User: The target is a bacterial 4Fe-4S ferredoxin-type domain-containing protein: MPKTKLKEHRINRDWCKCCGICVAFCPKSVLELDAQDKAVAVRIEDCIACRLCELRCPDLAIEVTVADQKPEAGSQKSE

The starting antibody Fv, with each chain numbered sequentially: VH: EVQLVESGGGLVQPGKSLKLSCEASGFTSDYSLDHWVRQAPGRGLESVAYINSRGNLIKYADAVKGRFTVSRDNAKNLLFLQMNILKSEDTAMYYCAREYGIYKYWGQGTMVTVSS VL: DIQMTQSPSSLPASLGDRVTINCQASQDIDFLVNWYQQKPGKAPKLLIYYADYLADGVPSRFSGSGSGRDSSFTISSLESEDIGSYYCQQLLSLLPTFGPGTKLEIK

Every structure and outcome here is a model's prediction rather than a laboratory measurement.

Does asparagine in place of heavy Glu99, with tryptophan in place of light Leu91, weaken the interaction?

Advisor: Yes, it is predicted to. Position 99 loses its salt bridge to target Arg56 and its contact with Phe25. Trp91 trades a backbone hydrogen bond to Arg56 for packing against target Pro27, Cys50 and Leu52, and the pose shifts. The starting design remains the reference.

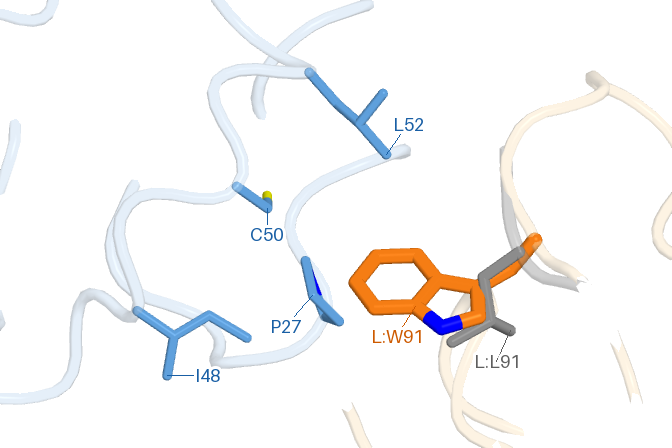
Tryptophan in place of light Leu91 near target Pro27, Cys50 and Leu52, with old side chains gray, new orange and the target blue. Dashes in these pictures mark polar contacts in a single prediction; the discussion ignores those that don't recur across predictions.

User: Would asparagine in place of heavy Leu57, with arginine in place of light Leu91, make the binder better?

Advisor: Probably not; it looks far worse, with no reliable pose. Leu57 covers target Cys19, Ile21 and Pro58, a nonpolar patch that may suit asparagine poorly. Arg91 could also repel target Arg56.

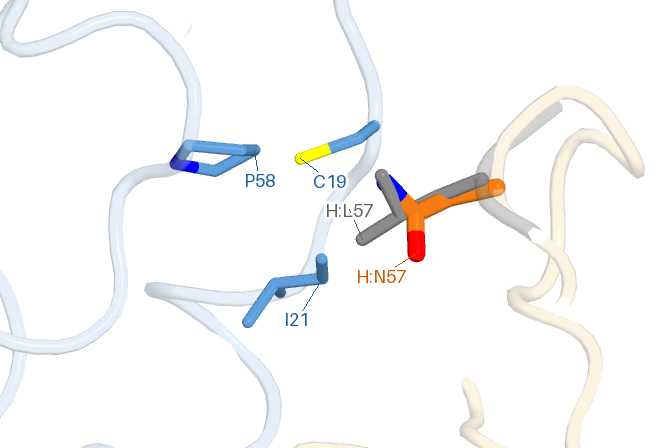
Asparagine in place of heavy Leu57, with target Cys19, Ile21 and Pro58.

User: Is phenylalanine in place of light Leu91, with leucine in place of light Pro96, likely to strengthen binding?

Advisor: Yes, likely. Phe91 keeps the backbone hydrogen bond to target Arg56 and adds packing against it, while Leu96 grazes it. An aromatic ring suits arginine's flat, charged end, though either substitution could be responsible. This variant becomes the reference.

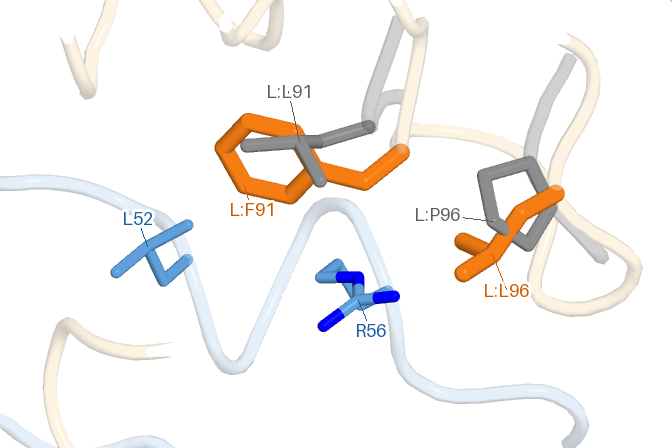
Phenylalanine and leucine in place of light Leu91 and Pro96, with target Leu52 and Arg56.

User: Would proline in place of light Asp30, with valine in place of light Leu32, help or hurt?

Advisor: Hurt, by prediction. The salt bridge from Asp30 to target Arg51 disappears, the shorter Val32 hardly reaches target Leu55, and light Phe31 leaves target Leu52.

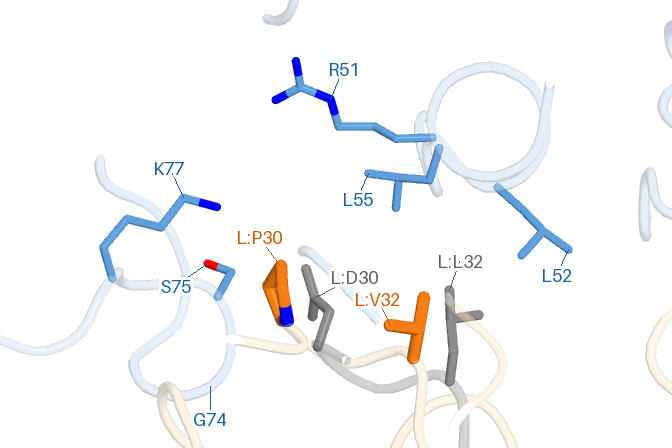
Proline and valine in place of light Asp30 and Leu32, with target Arg51, Leu52 and Leu55.

User: Does aspartate in place of heavy Tyr31, with arginine in place of light Leu94, weaken the interaction?

Advisor: Yes, greatly in the model, which finds no dependable pose. Tyr31 lies on target Gly20, Val23, Ala24 and Leu33, and Leu94 on target Ile21, Arg56 and Pro58. Burying charges on these mostly nonpolar surfaces is probably costly.

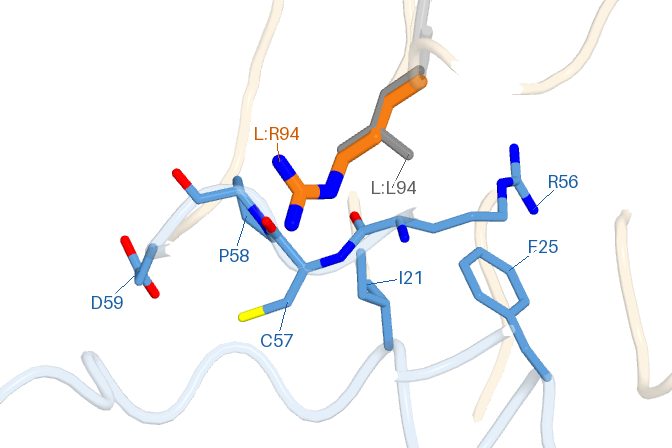
Arginine in place of light Leu94, with target Ile21, Arg56 and Pro58.

User: Would isoleucine in place of heavy Leu33, with glutamate in place of light Tyr50, improve the binder?

Advisor: Probably not; it looks much worse, and its placement is uncertain. Isoleucine branches differently and may fit target Ile21 and Phe25 less well, while glutamate removes a ring from target Leu52.

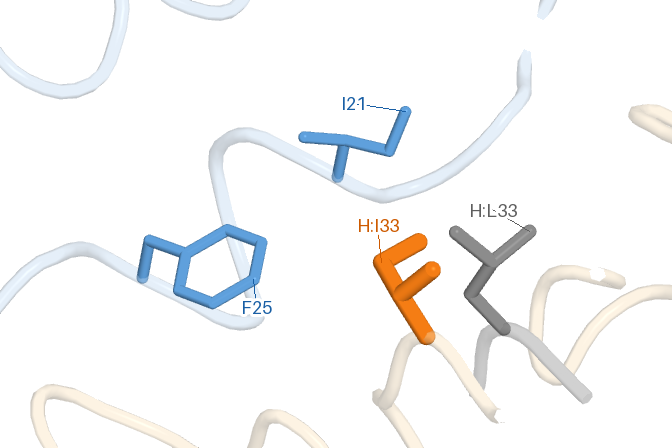
Isoleucine in place of heavy Leu33, with target Ile21 and Phe25.

User: Is lysine in place of heavy Arg54, with tyrosine in place of heavy Asn56, likely to strengthen binding?

Advisor: No, it probably weakens it sharply. Lys54 keeps the salt bridge to target Asp37 but loses arginine's packing and its hydrogen bond to the target Cys18 backbone. Tyr56 gains contacts around target Cys18 and Cys19, yet light Asp30 loses its salt bridge and light Leu94 leaves target Pro58.

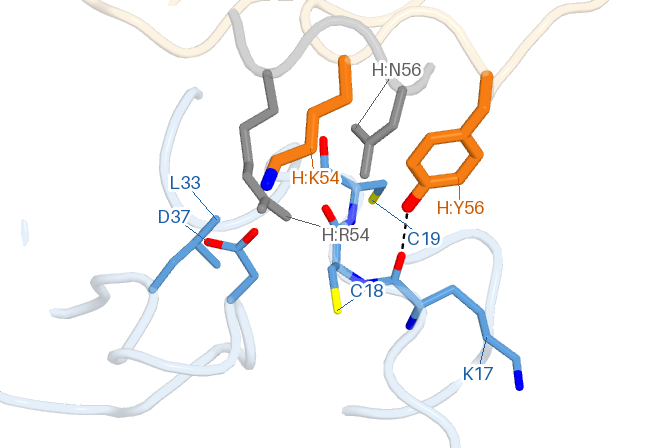
Lysine and tyrosine in place of heavy Arg54 and Asn56, with target Cys18, Cys19 and Asp37.

User: Would tryptophan in place of heavy Tyr31, with phenylalanine in place of light Leu92, help or hurt?

Advisor: It is predicted to hurt badly, leaving no credible pose. Both side chains grow, perhaps overcrowding the fit of Tyr31 around target Gly20 and Ala24, or of Leu92 against target Leu55.

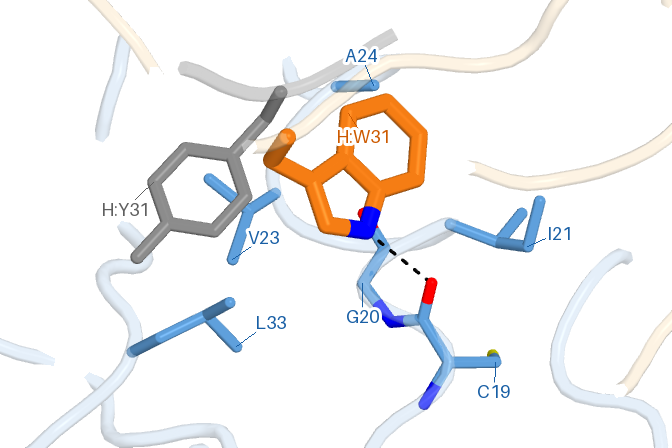
Tryptophan in place of heavy Tyr31, with target Gly20, Val23, Ala24 and Leu33.

User: Does phenylalanine in place of light Leu32, with arginine in place of light Tyr50, weaken the interaction?

Advisor: Yes, a large loss is expected. Phe32 reaches target Leu52 as well as Leu55, but position 50 and light Phe31 both lose Leu52, and light Asp30 loses its salt bridge. The ring may displace its neighbors, or arginine may suit this nonpolar patch poorly.

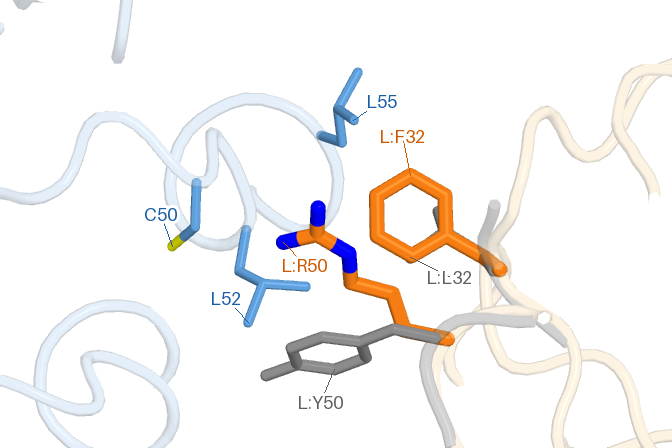
Phenylalanine and arginine in place of light Leu32 and Tyr50, with target Cys50, Leu52 and Leu55.

User: Would isoleucine in place of heavy Asn52, with proline in place of heavy Glu99, make the binder better?

Advisor: Probably not; it looks far worse. Ile52 touches target Ile21 but cannot replace asparagine's hydrogen bond to the target Cys19 backbone. Pro99 loses target Phe25 and the Arg56 salt bridge, and the binder shifts.

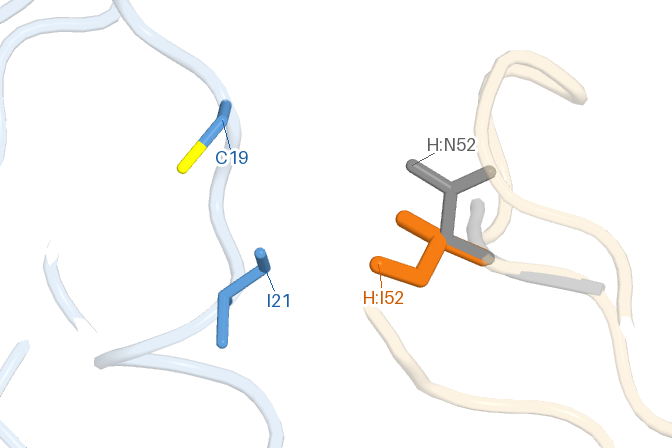
Isoleucine in place of heavy Asn52, with target Cys19 and Ile21.

User: Is valine in place of light Phe31, with tyrosine in place of light Leu96, likely to strengthen binding?

Advisor: No, it probably weakens it severely, and no convincing pose emerges. Valine may be too short to cover target Leu52, or tyrosine too bulky beside target Arg56.

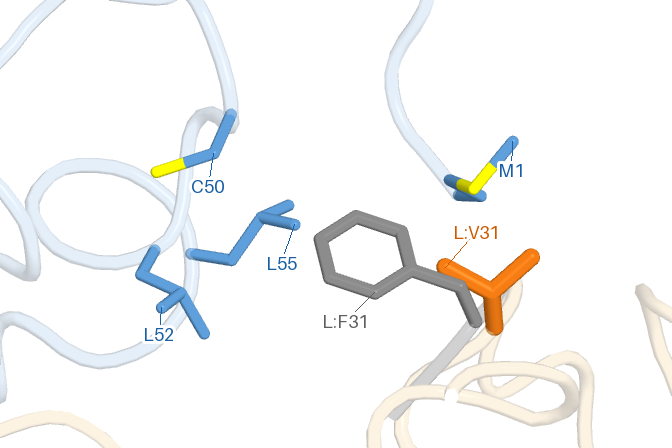
Valine in place of light Phe31, with target Leu52 and Leu55.

User: Would glycine in place of heavy Ser32, with glutamine in place of light Asp30, help or hurt?

Advisor: Neither, really, in the prediction. Glycine skims target Ile21 and Ala24 as serine does. Gln30 gives up the salt bridge to target Arg51, suggesting that bridge is dispensable. The reference stays.

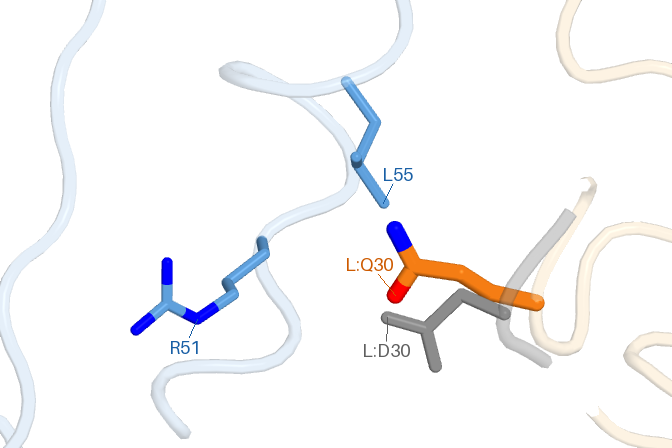
Glutamine in place of light Asp30, with target Arg51 and Leu55.

User: Does glutamine in place of heavy Tyr100, with glutamate in place of heavy Tyr103, weaken the interaction?

Advisor: No, it is predicted to tighten, and this variant becomes the reference. The contacts don't explain why: position 100 only brushes target Ala24 before and after, and position 103 makes no lasting contact.

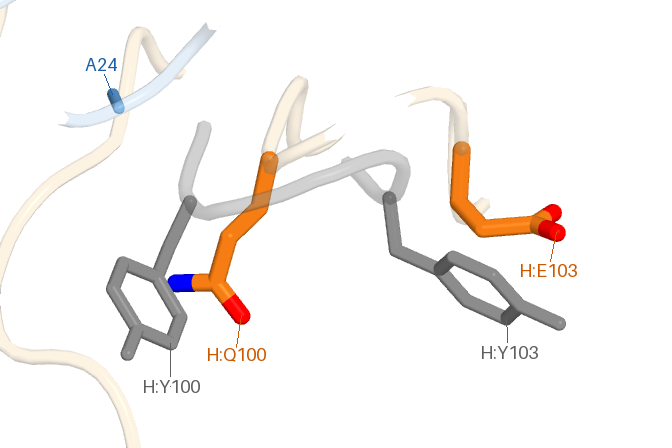
Glutamine and glutamate in place of heavy Tyr100 and Tyr103, with target Ala24.

User: Would serine in place of heavy Gln100, with lysine in place of light Leu94, improve the binder?

Advisor: Probably not; it looks much worse, without a trustworthy pose. Gln100 is peripheral, whereas Leu94 nestles among target Ile21, Phe25, Arg56 and Pro58. As with arginine earlier, positive charge there is the likelier cause.

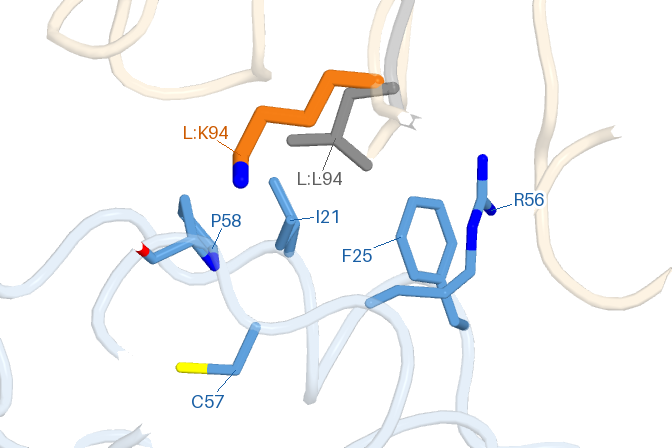
Lysine in place of light Leu94, with target Ile21, Phe25, Arg56 and Pro58.

User: Is valine in place of heavy Asn56, with tryptophan in place of light Tyr53, likely to strengthen binding?

Advisor: No, it probably weakens it. Val56 touches target Cys19 and Trp53 still touches target Met1, but hydrogen bonds to the backbone of target Cys18 and Met1 are lost. Packing alone seems an inadequate replacement.

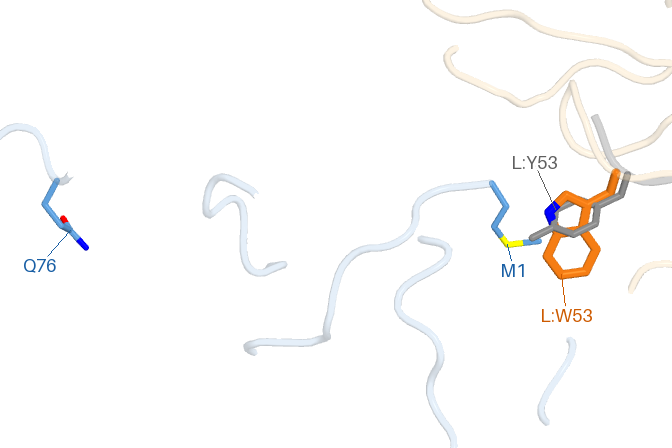
Tryptophan in place of light Tyr53, with target Met1 and Gln76.

User: Would glutamine in place of heavy Asn52, with tyrosine in place of light Phe31, help or hurt?

Advisor: Hurt, and considerably, in the model. The longer Gln52 loses the hydrogen bond to target Cys19, Tyr31 leaves target Leu52 and Leu55, and the pose moves. Even conservative changes may upset a close fit.

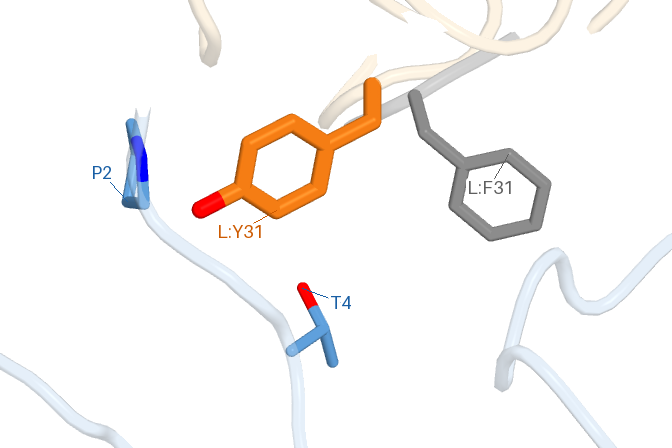
Tyrosine in place of light Phe31, with target Pro2 and Thr4.

User: Does aspartate in place of heavy Ser32, with valine in place of light Leu96, weaken the interaction?

Advisor: Yes, it is expected to. Both positions remain marginal contacts, but heavy Leu33 loses target Ile21, and heavy Lys104 approaches target Arg56, possibly adding repulsion.

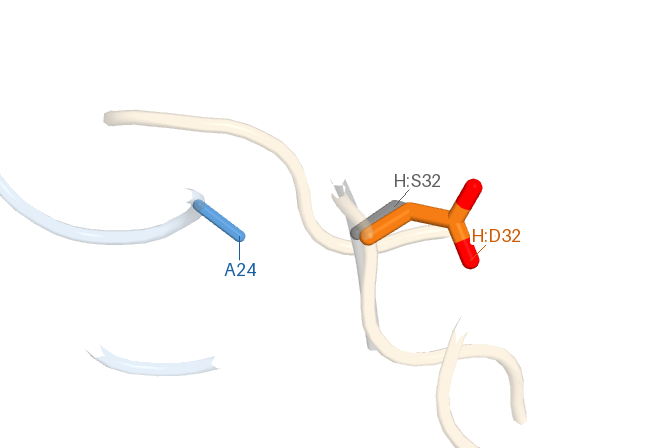
Aspartate in place of heavy Ser32, with target Ala24.

User: Would tyrosine in place of heavy Arg54, with methionine in place of light Tyr53, make the binder better?

Advisor: Probably not; it looks far worse and adopts a different pose. Tyr54 contacts target Cys19 and Ile21 but cannot keep the salt bridge to target Asp37, and Met53 lets go of target Met1.

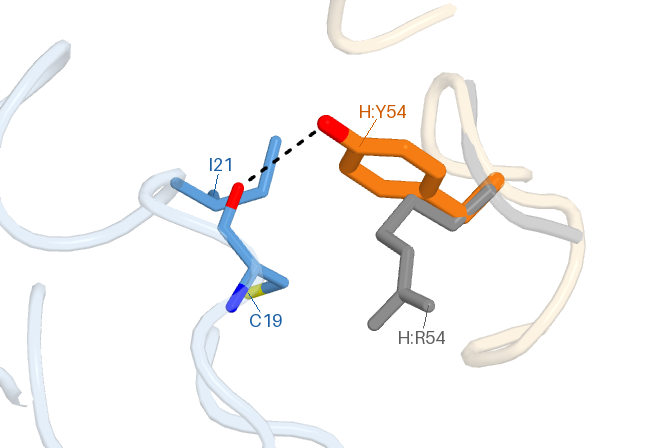
Tyrosine in place of heavy Arg54, with target Cys19 and Ile21.

User: Which design is best overall, and what does this target want?

Advisor: The best carries light Phe91 and Leu96 with heavy Gln100 and Glu103, and is predicted to be far better than the start: VH: EVQLVESGGGLVQPGKSLKLSCEASGFTSDYSLDHWVRQAPGRGLESVAYINSRGNLIKYADAVKGRFTVSRDNAKNLLFLQMNILKSEDTAMYYCAREQGIEKYWGQGTMVTVSS VL: DIQMTQSPSSLPASLGDRVTINCQASQDIDFLVNWYQQKPGKAPKLLIYYADYLADGVPSRFSGSGSGRDSSFTISSLESEDIGSYYCQQFLSLLLTFGPGTKLEIK

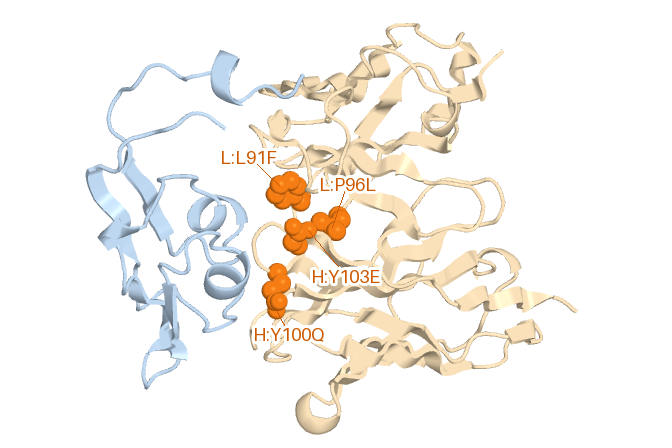
The final complex, with the target pale blue, the binder pale orange and changed side chains as orange spheres.

The predictions favor well-fitted hydrophobic side chains on two target patches. Heavy Tyr31, Leu33 and Leu57 and light Leu94 cover the one around Ile21, Ala24, Phe25 and Pro58. Light Phe31, Leu32, Tyr50 and Leu92 cover Leu52 and Leu55.

They also favor hydrogen bonds from heavy Asn52, Arg54 and Asn56 to the target backbone at Cys18 and Cys19, and a salt bridge from Arg54 to target Asp37. Target Arg56 appears best served by an acid at heavy 99 and phenylalanine at light 91. Light Asp30 and heavy Tyr100 look replaceable.

The modelled results argue against putting charge on the nonpolar patches, especially at light 94, resizing close-fitting residues, and trading those hydrogen bonds for packing. Since every variant pairs two substitutions, these preferences for individual positions remain inferences.